# Fitting a minibinder to an OTU domain

An exposed strand beside a patch of nonpolar helix poses a double chemical problem: the strand's backbone needs hydrogen-bond partners, while the helices need greasy side chains of a matching shape. Our target, an OTU domain-containing protein, presents such a site to a 71-residue minibinder. All structures and outcomes here are computed predictions, and none comes from an experiment.

Target sequence: MPNLGESFTKIDVPADGSCLFWAVALAYLTPVKNNDALFRQRYEALFGNGETVTQGLDHIKNLVQNYNTYDDTFVDLVRNTFRSRVVDHIRSHENEFRAFVEGESGRSFDDYLQDMKNPNTWGGEPEIRAMSTMLGADNHQRIS

Starting binder: MRRRRRVIFELYGIVALRSGRAVVYVLRVSDDPEEIERAKERIERRVRREFGDVLIIYFLLVPAEEEEEEE

In silico complex, binder last:
Amino acid sequence: MPNLGESFTKIDVPADGSCLFWAVALAYLTPVKNNDALFRQRYEALFGNGETVTQGLDHIKNLVQNYNTYDDTFVDLVRNTFRSRVVDHIRSHENEFRAFVEGESGRSFDDYLQDMKNPNTWGGEPEIRAMSTMLGADNHQRIS
Amino acid sequence: MRRRRRVIFELYGIVALRSGRAVVYVLRVSDDPEEIERAKERIERRVRREFGDVLIIYFLLVPAEEEEEEE
């Protein structure tokens, strides 16, 4: 019999308007909790460089492991810091995103991005595309 | 003669439910487009069986690591 369930890791995410950002952040960090170097690298890709990660890595891992306790620091990292970095990526790549964003949303590019800064605004396809680039495209381009 | 480096990806299936809840499934896959599509289909089948109120499923492919293997 095929055993389809054994190859999946399933993570429940908070239902707070930022579920896309939670899903990606938790999926990216949870599998590597026990690998300090990779965890740090992935944390920085999501949230940027922070000196506290260098000296408080175990604390951040604990926040990820216990995300269901909704610690204010980790909630802010996901709902505001990661979200803002995604919005900034889209804004800085306007030539690649404007037509897609305006076609999909029916709103001006600037209005869309301002609204996306709100932690209660649901993310969608433009944010998924930005996350793919932010988290992964460089690995394909650096094969040697 | 040479060992083939296998690029491993993490495929995220991000499930948004009409209730406002969400779930993410994570599966490791190779860079083979057919394997990736089969993995998406496996996620979709499981999600449709498990949940009755699926709004949308997003897929995101993230490189994870390279593994050496012999073929």
């Amino acid at each position: 019999m095929p055993n389809l369930g054994e190859s999946f890791t399933k993570i429940d995410v908070p239902a707070d308007g930022s579920c896309l950002f939670w899903a990606v952040a938790l999926a990216y960090l949870t599998p590597v909790k026990n690998n300090d170097a990779l965890f740090r690298q992935r944390y920085e890709a999501l949230f940027g460089n922070g000196e506290t990660v260098t000296q408080g890595l175990d604390h951040i891992k604990n926040l990820v492991q216990n995300y269901n306790t909704y610690d204010d620091t980790f909630v802010d990292l996901v709902r505001n810091t990661f979200r803002s970095r995604v919005v900034d990526h889209i804004r800085s790549h306007e030539n690649e995103f404007r037509a897609f964003v305006e076609g999909e949303s029916g709103r001006s590019f600037d209005d869309y991005l301002q609204d996306m800064k709100n932690p209660n605004t649901w993310g969608g396809e433009p944010e998924i595309r930005a996350m793919s680039t932010m988290l992964g495209a460089d690995n394909h381009q650096r094969i040697s | 003669m040479r060992r083939r480096r296998r690029v491993i990806f993490e495929l995220y299936g991000i499930v948004a439910l009409r209730s406002g809840r969400a779930v993410v499934y994570v599966l490791r896959v190779s860079d083979d487009p057919e394997e990736i599509e089969r993995a998406k289909e496996r996620i979709e089948r499981r999600v449709r069986r498990e949940f009755g109120d699926v709004l949308i499923i997003y897929f995101l492919l993230v490189p994870a690591e390279e593994e050496e293997e012999e073929e």

In the starting model, the binder's second strand pairs with the backbone of target T9, I11 and V13. Its first and third strands cover the target's helices, and its own helix reaches target F8 and K10. Each mutant is made from, and compared with, the best design so far, called the template. Replacements are always in the binder, and target residues are marked as such.

1. When V26Y and L27Q are introduced into the template, predicted binding weakens. Y26 keeps the backbone bond to target T9, but its larger side chain meets target T9 and P31 in place of A27. Q27 still lies against target F8, although a polar amide may suit that ring less well than leucine does.

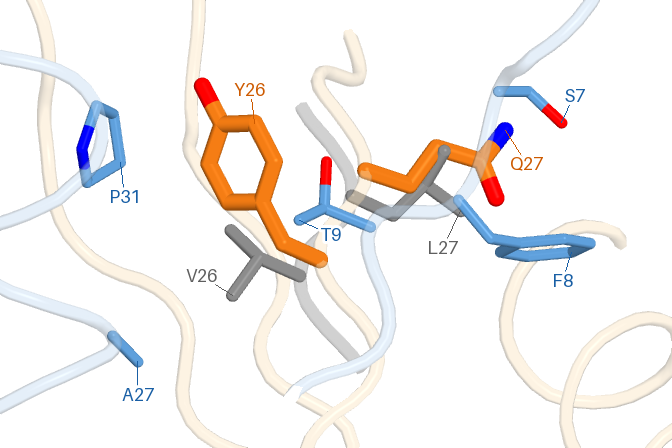
V26Y and L27Q near target F8, T9, A27 and P31, with old side chains gray, new ones orange and target residues blue. In every panel, a dashed line is a polar contact in that particular model; a bond that most other predictions lack is treated as absent in the text.

2. One would expect the I43A, L60M mutant to bind more weakly than the template. A43, in the helix, still touches target F8 but offers less surface. On the third strand, M60 trades target I128 for M131 and L135. Either change could loosen the nonpolar fit.

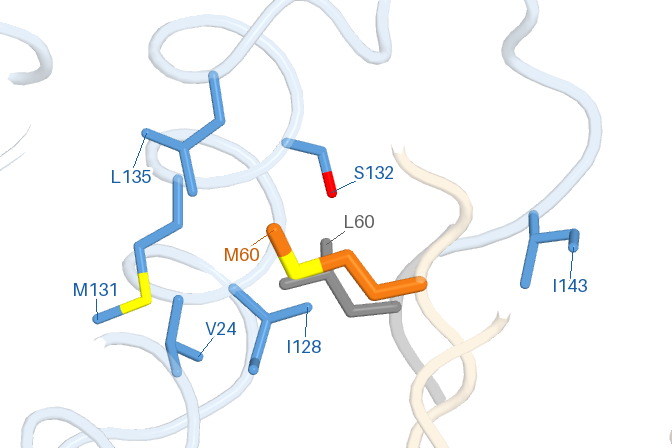
L60M among target V24, I128, M131, S132 and L135.

3. Carrying A16W, V24Y and E50W, the binder is severely impaired in predicted binding, and cannot be placed reliably on the target. In the template, A16 grazes target W122, V24 nestles among target I11, A23 and A27, and E50 forms a salt bridge with target K10. Crowding at 24 and the loss of that charge are plausible causes.

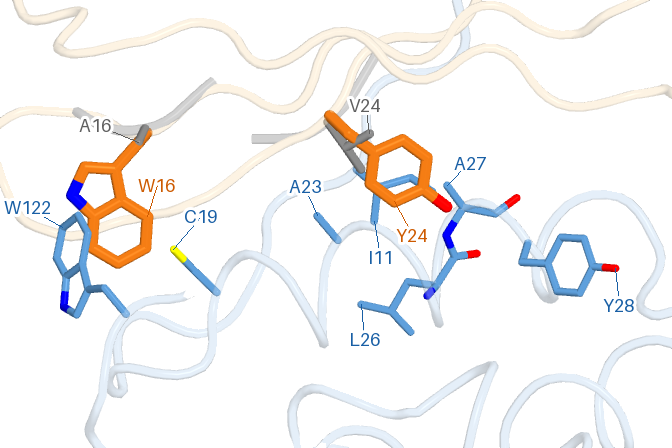
V24Y and A16W laid onto the template's pose, near target I11, A23, A27 and W122.

4. V24F, Y25W and L60S versus the template: a large predicted advantage to the template. With no dependable model of the complex, the old contacts are our only guide. Phenylalanine may overfill position 24, tryptophan enlarges a ring that rests on target F8 and K10, and serine removes nonpolar bulk facing target V24 and I128.

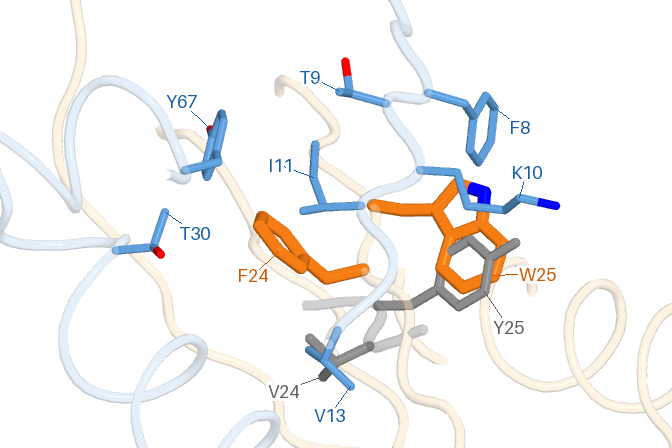
V24F and Y25W with target F8, T9, K10, I11 and V13.

5. When I14L and L60Y enter the template, modelled binding drops sharply and the binder's position becomes uncertain. I14 had lain against target L20 and A23, and L60 against target V24, I128 and S132. This helical surface may be sensitive to altered branching, a bulky ring, or both.

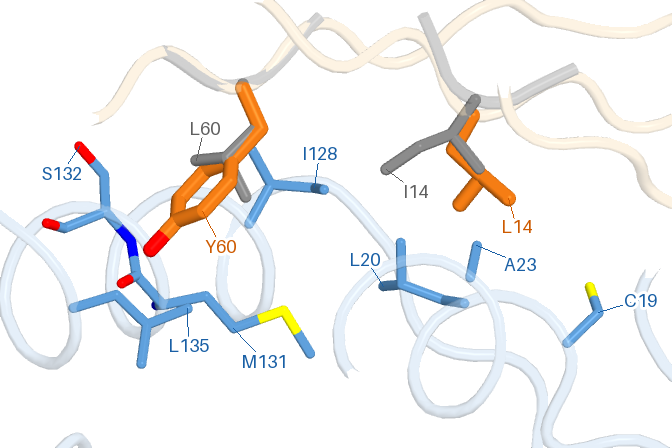
L60Y and I14L laid onto the template's pose, near target L20, A23, I128 and S132.

6. The L55F, V62L, E66A mutant is expected to bind about as tightly as the template. F55 makes fuller contact with target W122, L62 adds target S132 and L135 to Y28, and A66 gives up a marginal touch on target I143. The added contacts bring no clear benefit, so the template stays.

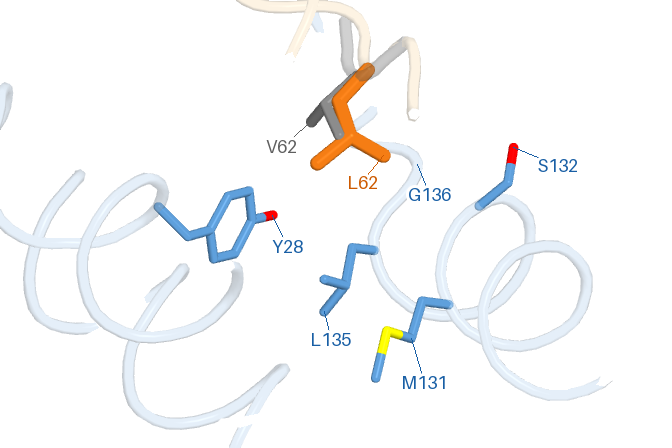
V62L beside target Y28, S132 and L135.

7. With E10D and Y12L, the binder is impaired in computed binding. On the first strand, D10 keeps the salt bridge to target R42 and touches target P31, while L12 holds target A27 but loses Y28. I14 also loses target A23. Thinner coverage of the helix may outweigh new hydrogen bonds elsewhere, to target H140 and R42.

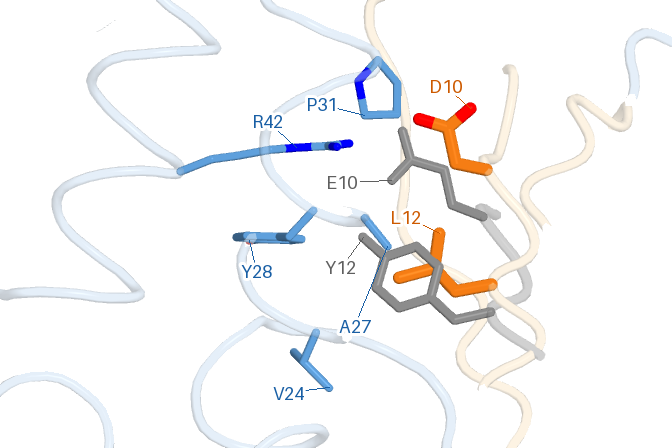
Y12L and E10D near target A27, Y28, P31 and R42.

8. E10Q, V24I and Y25F against the template: the prediction strongly favors the template. These conservative-looking replacements leave no trustworthy binding arrangement. Glutamine removes the charge that paired with target R42, isoleucine adds a carbon beside the paired backbones, and phenylalanine removes the hydroxyl from the ring next to target F8 and K10. Their effects cannot be separated.

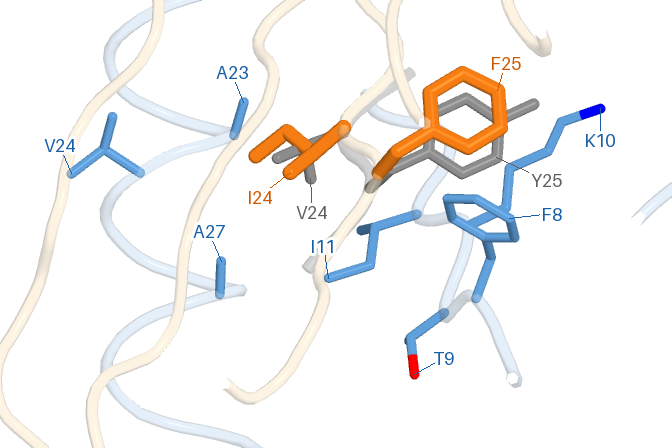
V24I and Y25F near target F8, K10, I11, A23 and A27.

9. When F9Y and F51Y are introduced, predicted binding improves, and this mutant becomes the template. In a loop, F51 only brushed target K10, whereas Y51 hydrogen-bonds to it, as a hydroxyl can. Position 9 makes no steady contact before or after, and R46 loses target F8. The new bond is a plausible explanation, though neither replacement is tested alone.

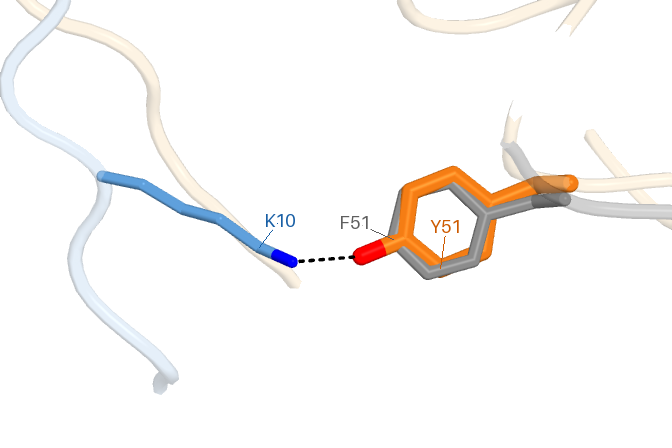
F51Y beside target K10.

10. One would expect the Y12L, V23D, V24A mutant to bind more tightly, and all three replacements carry forward. L12 gives up target Y28 and a hydrogen bond to target A27. D23 leaves target K10 and sits near the like charge of target D12. A24 keeps its backbone bond to target I11, but its side chain now reaches only target A23. Nearby, E10 and V26 gain target P31, I14 shifts from target L20 to V24, and backbone bonds to target V13 and G5 disappear. The contacts do not readily explain the gain; perhaps a smaller residue at 24 lets the sheet settle better.

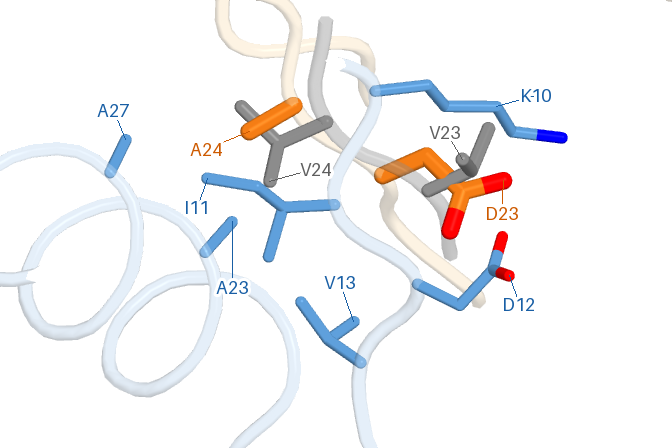
V24A and V23D with target K10, I11, D12, A23 and A27.

11. Carrying G20L and R21Y, the binder is greatly impaired in predicted binding. L20 loses glycine's faint contact with target C19 and W122, while Y21 touches target A15 as arginine did. D23 even gains a salt bridge to target K10, so the contacts leave the drop unexplained. The start of the second strand may need glycine's flexibility.

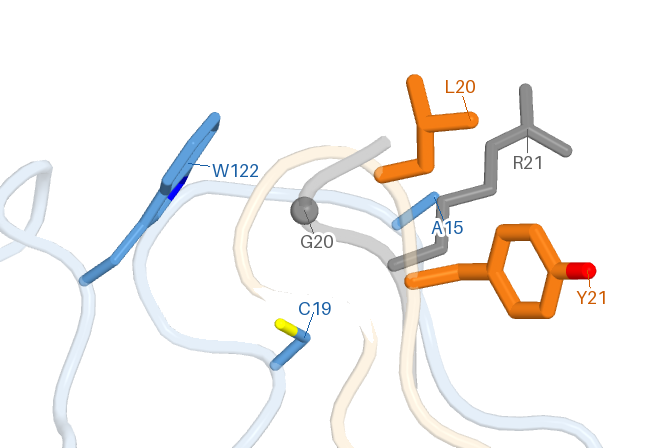
R21Y and G20L near target A15, C19 and W122.

12. L27S and I56A versus the template: predicted advantage to the mutant, which becomes the template. S27 stays against target F8 and turns a simple contact with target S7 into a hydrogen bond to its backbone, a good use of a small hydroxyl. A56 moves from target I143 to R142. Elsewhere, Y9 now hydrogen-bonds to target D138 and L12 reaches target Y28, so the benefit may be spread across the interface.

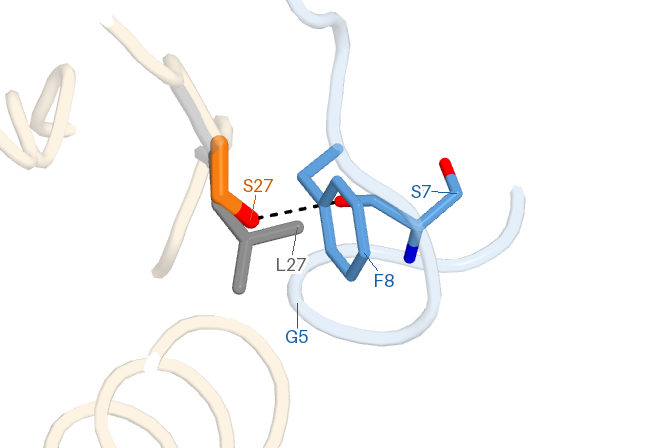
L27S beside target G5, S7 and F8.

13. Introducing R28F and I57F weakens modelled binding. F28 keeps the backbone bond to target G5 but loses target L4. I57 had both paired with the backbone of target I143 and leaned on that residue, whereas F57 merely skims target Q141. Contacts with target R142 and S144 also go, suggesting that the ring disturbs pairing along the target's last strand.

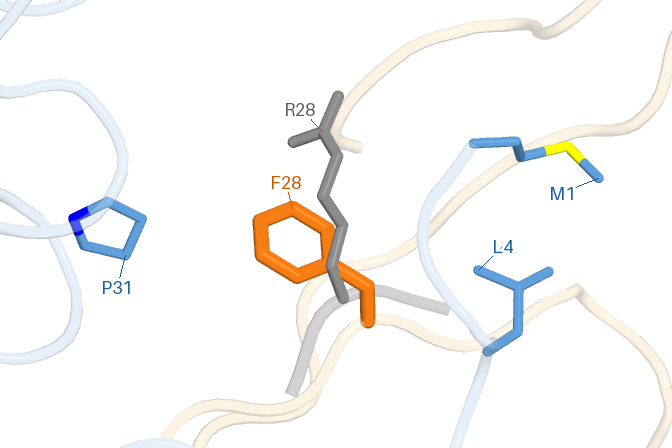
R28F near target M1, L4 and P31.

14. The D23V, A24V, E44L mutant is expected to bind far more weakly than the template. By now D23 has a salt bridge to target K10 and a hydrogen bond to the backbone of target V13, and V23 loses both. V24 regains target A27 and A22 pairs again with target V13, but L12 loses target Y28 and I14 loses target V24, as though the larger residue props the sheet away. L44 touches target I143 just as glutamate did.

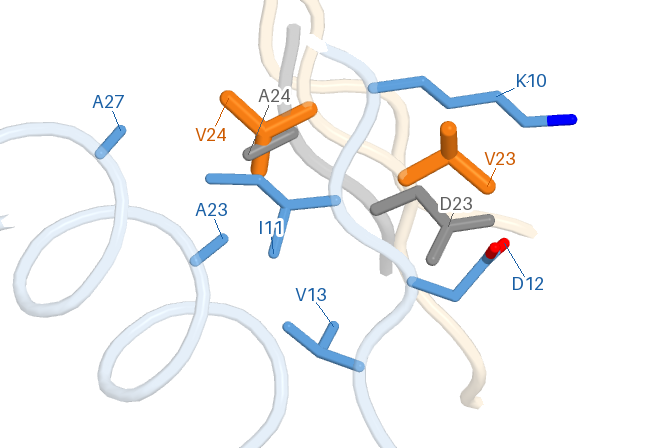
A24V and D23V with target K10, I11, V13, A23 and A27.

15. With I14V, G20R and I57A, the binder is impaired in predicted binding. The shorter V14 retains target A23 but loses target V24. R20 reaches target W122, and A57 keeps target I143 while adding a backbone bond to target R142. Other contacts come and go; the lost nonpolar bulk may cost more than the new bonds return.

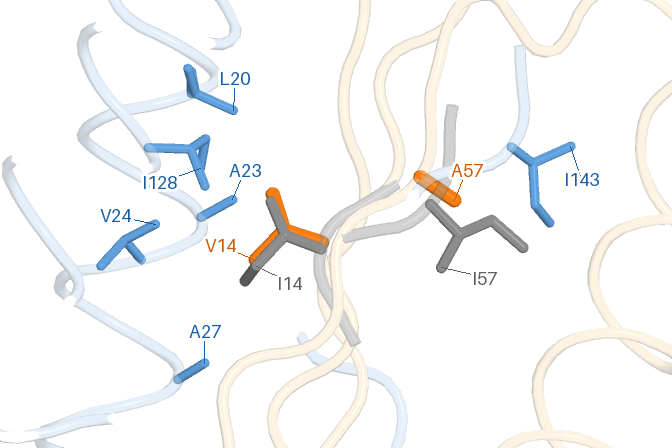
I14V and I57A with target A23, V24 and I143.

16. R42Q and R46Y versus the template: a tie in computed binding, so the template stays. Binder R42 had hydrogen-bonded to target G5 and rested on target E6 and F8, a loop that Q42 hardly reaches. Y46 preserves arginine's contact with target F8. Other contacts with target L4 and G5 vanish too, so either they matter little or the new ring compensates.

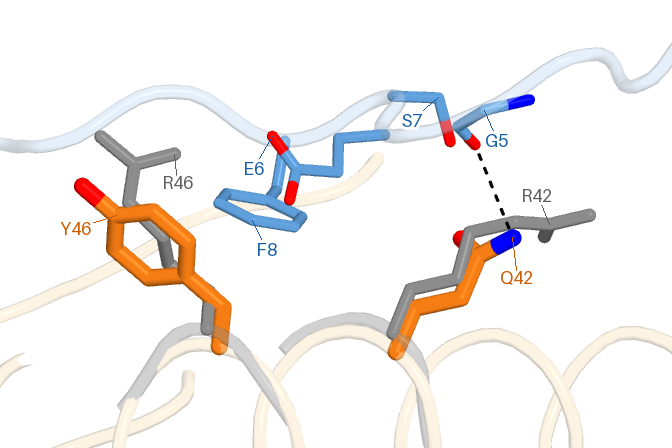
R42Q and R46Y beside target G5, E6, S7 and F8.

17. When L12K and A24K are introduced, predicted binding is greatly weakened, and no reliable complex emerges. L12 had faced target A27 and Y28, and A24 target A23. Burying long, charged side chains against this largely nonpolar helix is probably costly.

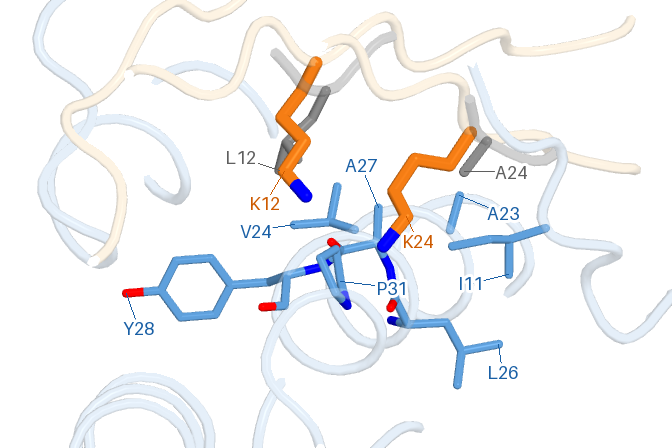
A24K and L12K laid onto the template's pose, near target I11, A23, A27 and Y28.

The best design overall is mutant 12, which carries F9Y, Y12L, V23D, V24A, L27S, F51Y and I56A. It is predicted to bind far better than the starting design, with a confidently modelled interface.

Final binder: MRRRRRVIYELLGIVALRSGRADAYVSRVSDDPEEIERAKERIERRVRREYGDVLAIYFLLVPAEEEEEEE

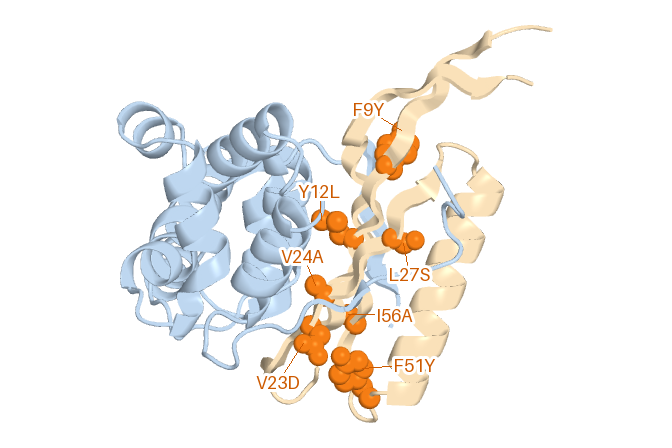
The final complex, with the target pale blue, the binder pale orange and side chains that differ from the start as orange spheres.

What does this target want? The predictions favor a binder that pairs backbones along both edges of its sheet: positions 24, 26 and 28 with target I11, T9 and G5, and positions 57, 59 and 61 with the target strand from D138 to I143. Between these edges, they favor medium-sized aliphatic side chains (L12, I14, V26, L60) against the target's helices, and a small alanine at 24. Y25, S27 and I43 surround target F8.

Around that core, the favored polar groups have partners: E10 with target R42, D23 and E50 with target K10, Y9 with target D138, and S27 with the backbone of target S7. Y51 is retained, although its hydrogen bond is absent from the final model.

The predictions disfavor mutants with bulk or charge at 24, neutral replacements for those acids, or departures from I14, I57, L60 and the G20–R21 pair. Because every mutant combines replacements, these preferences are inferences, and context matters: Y12L appears in both a losing mutant and a winning one.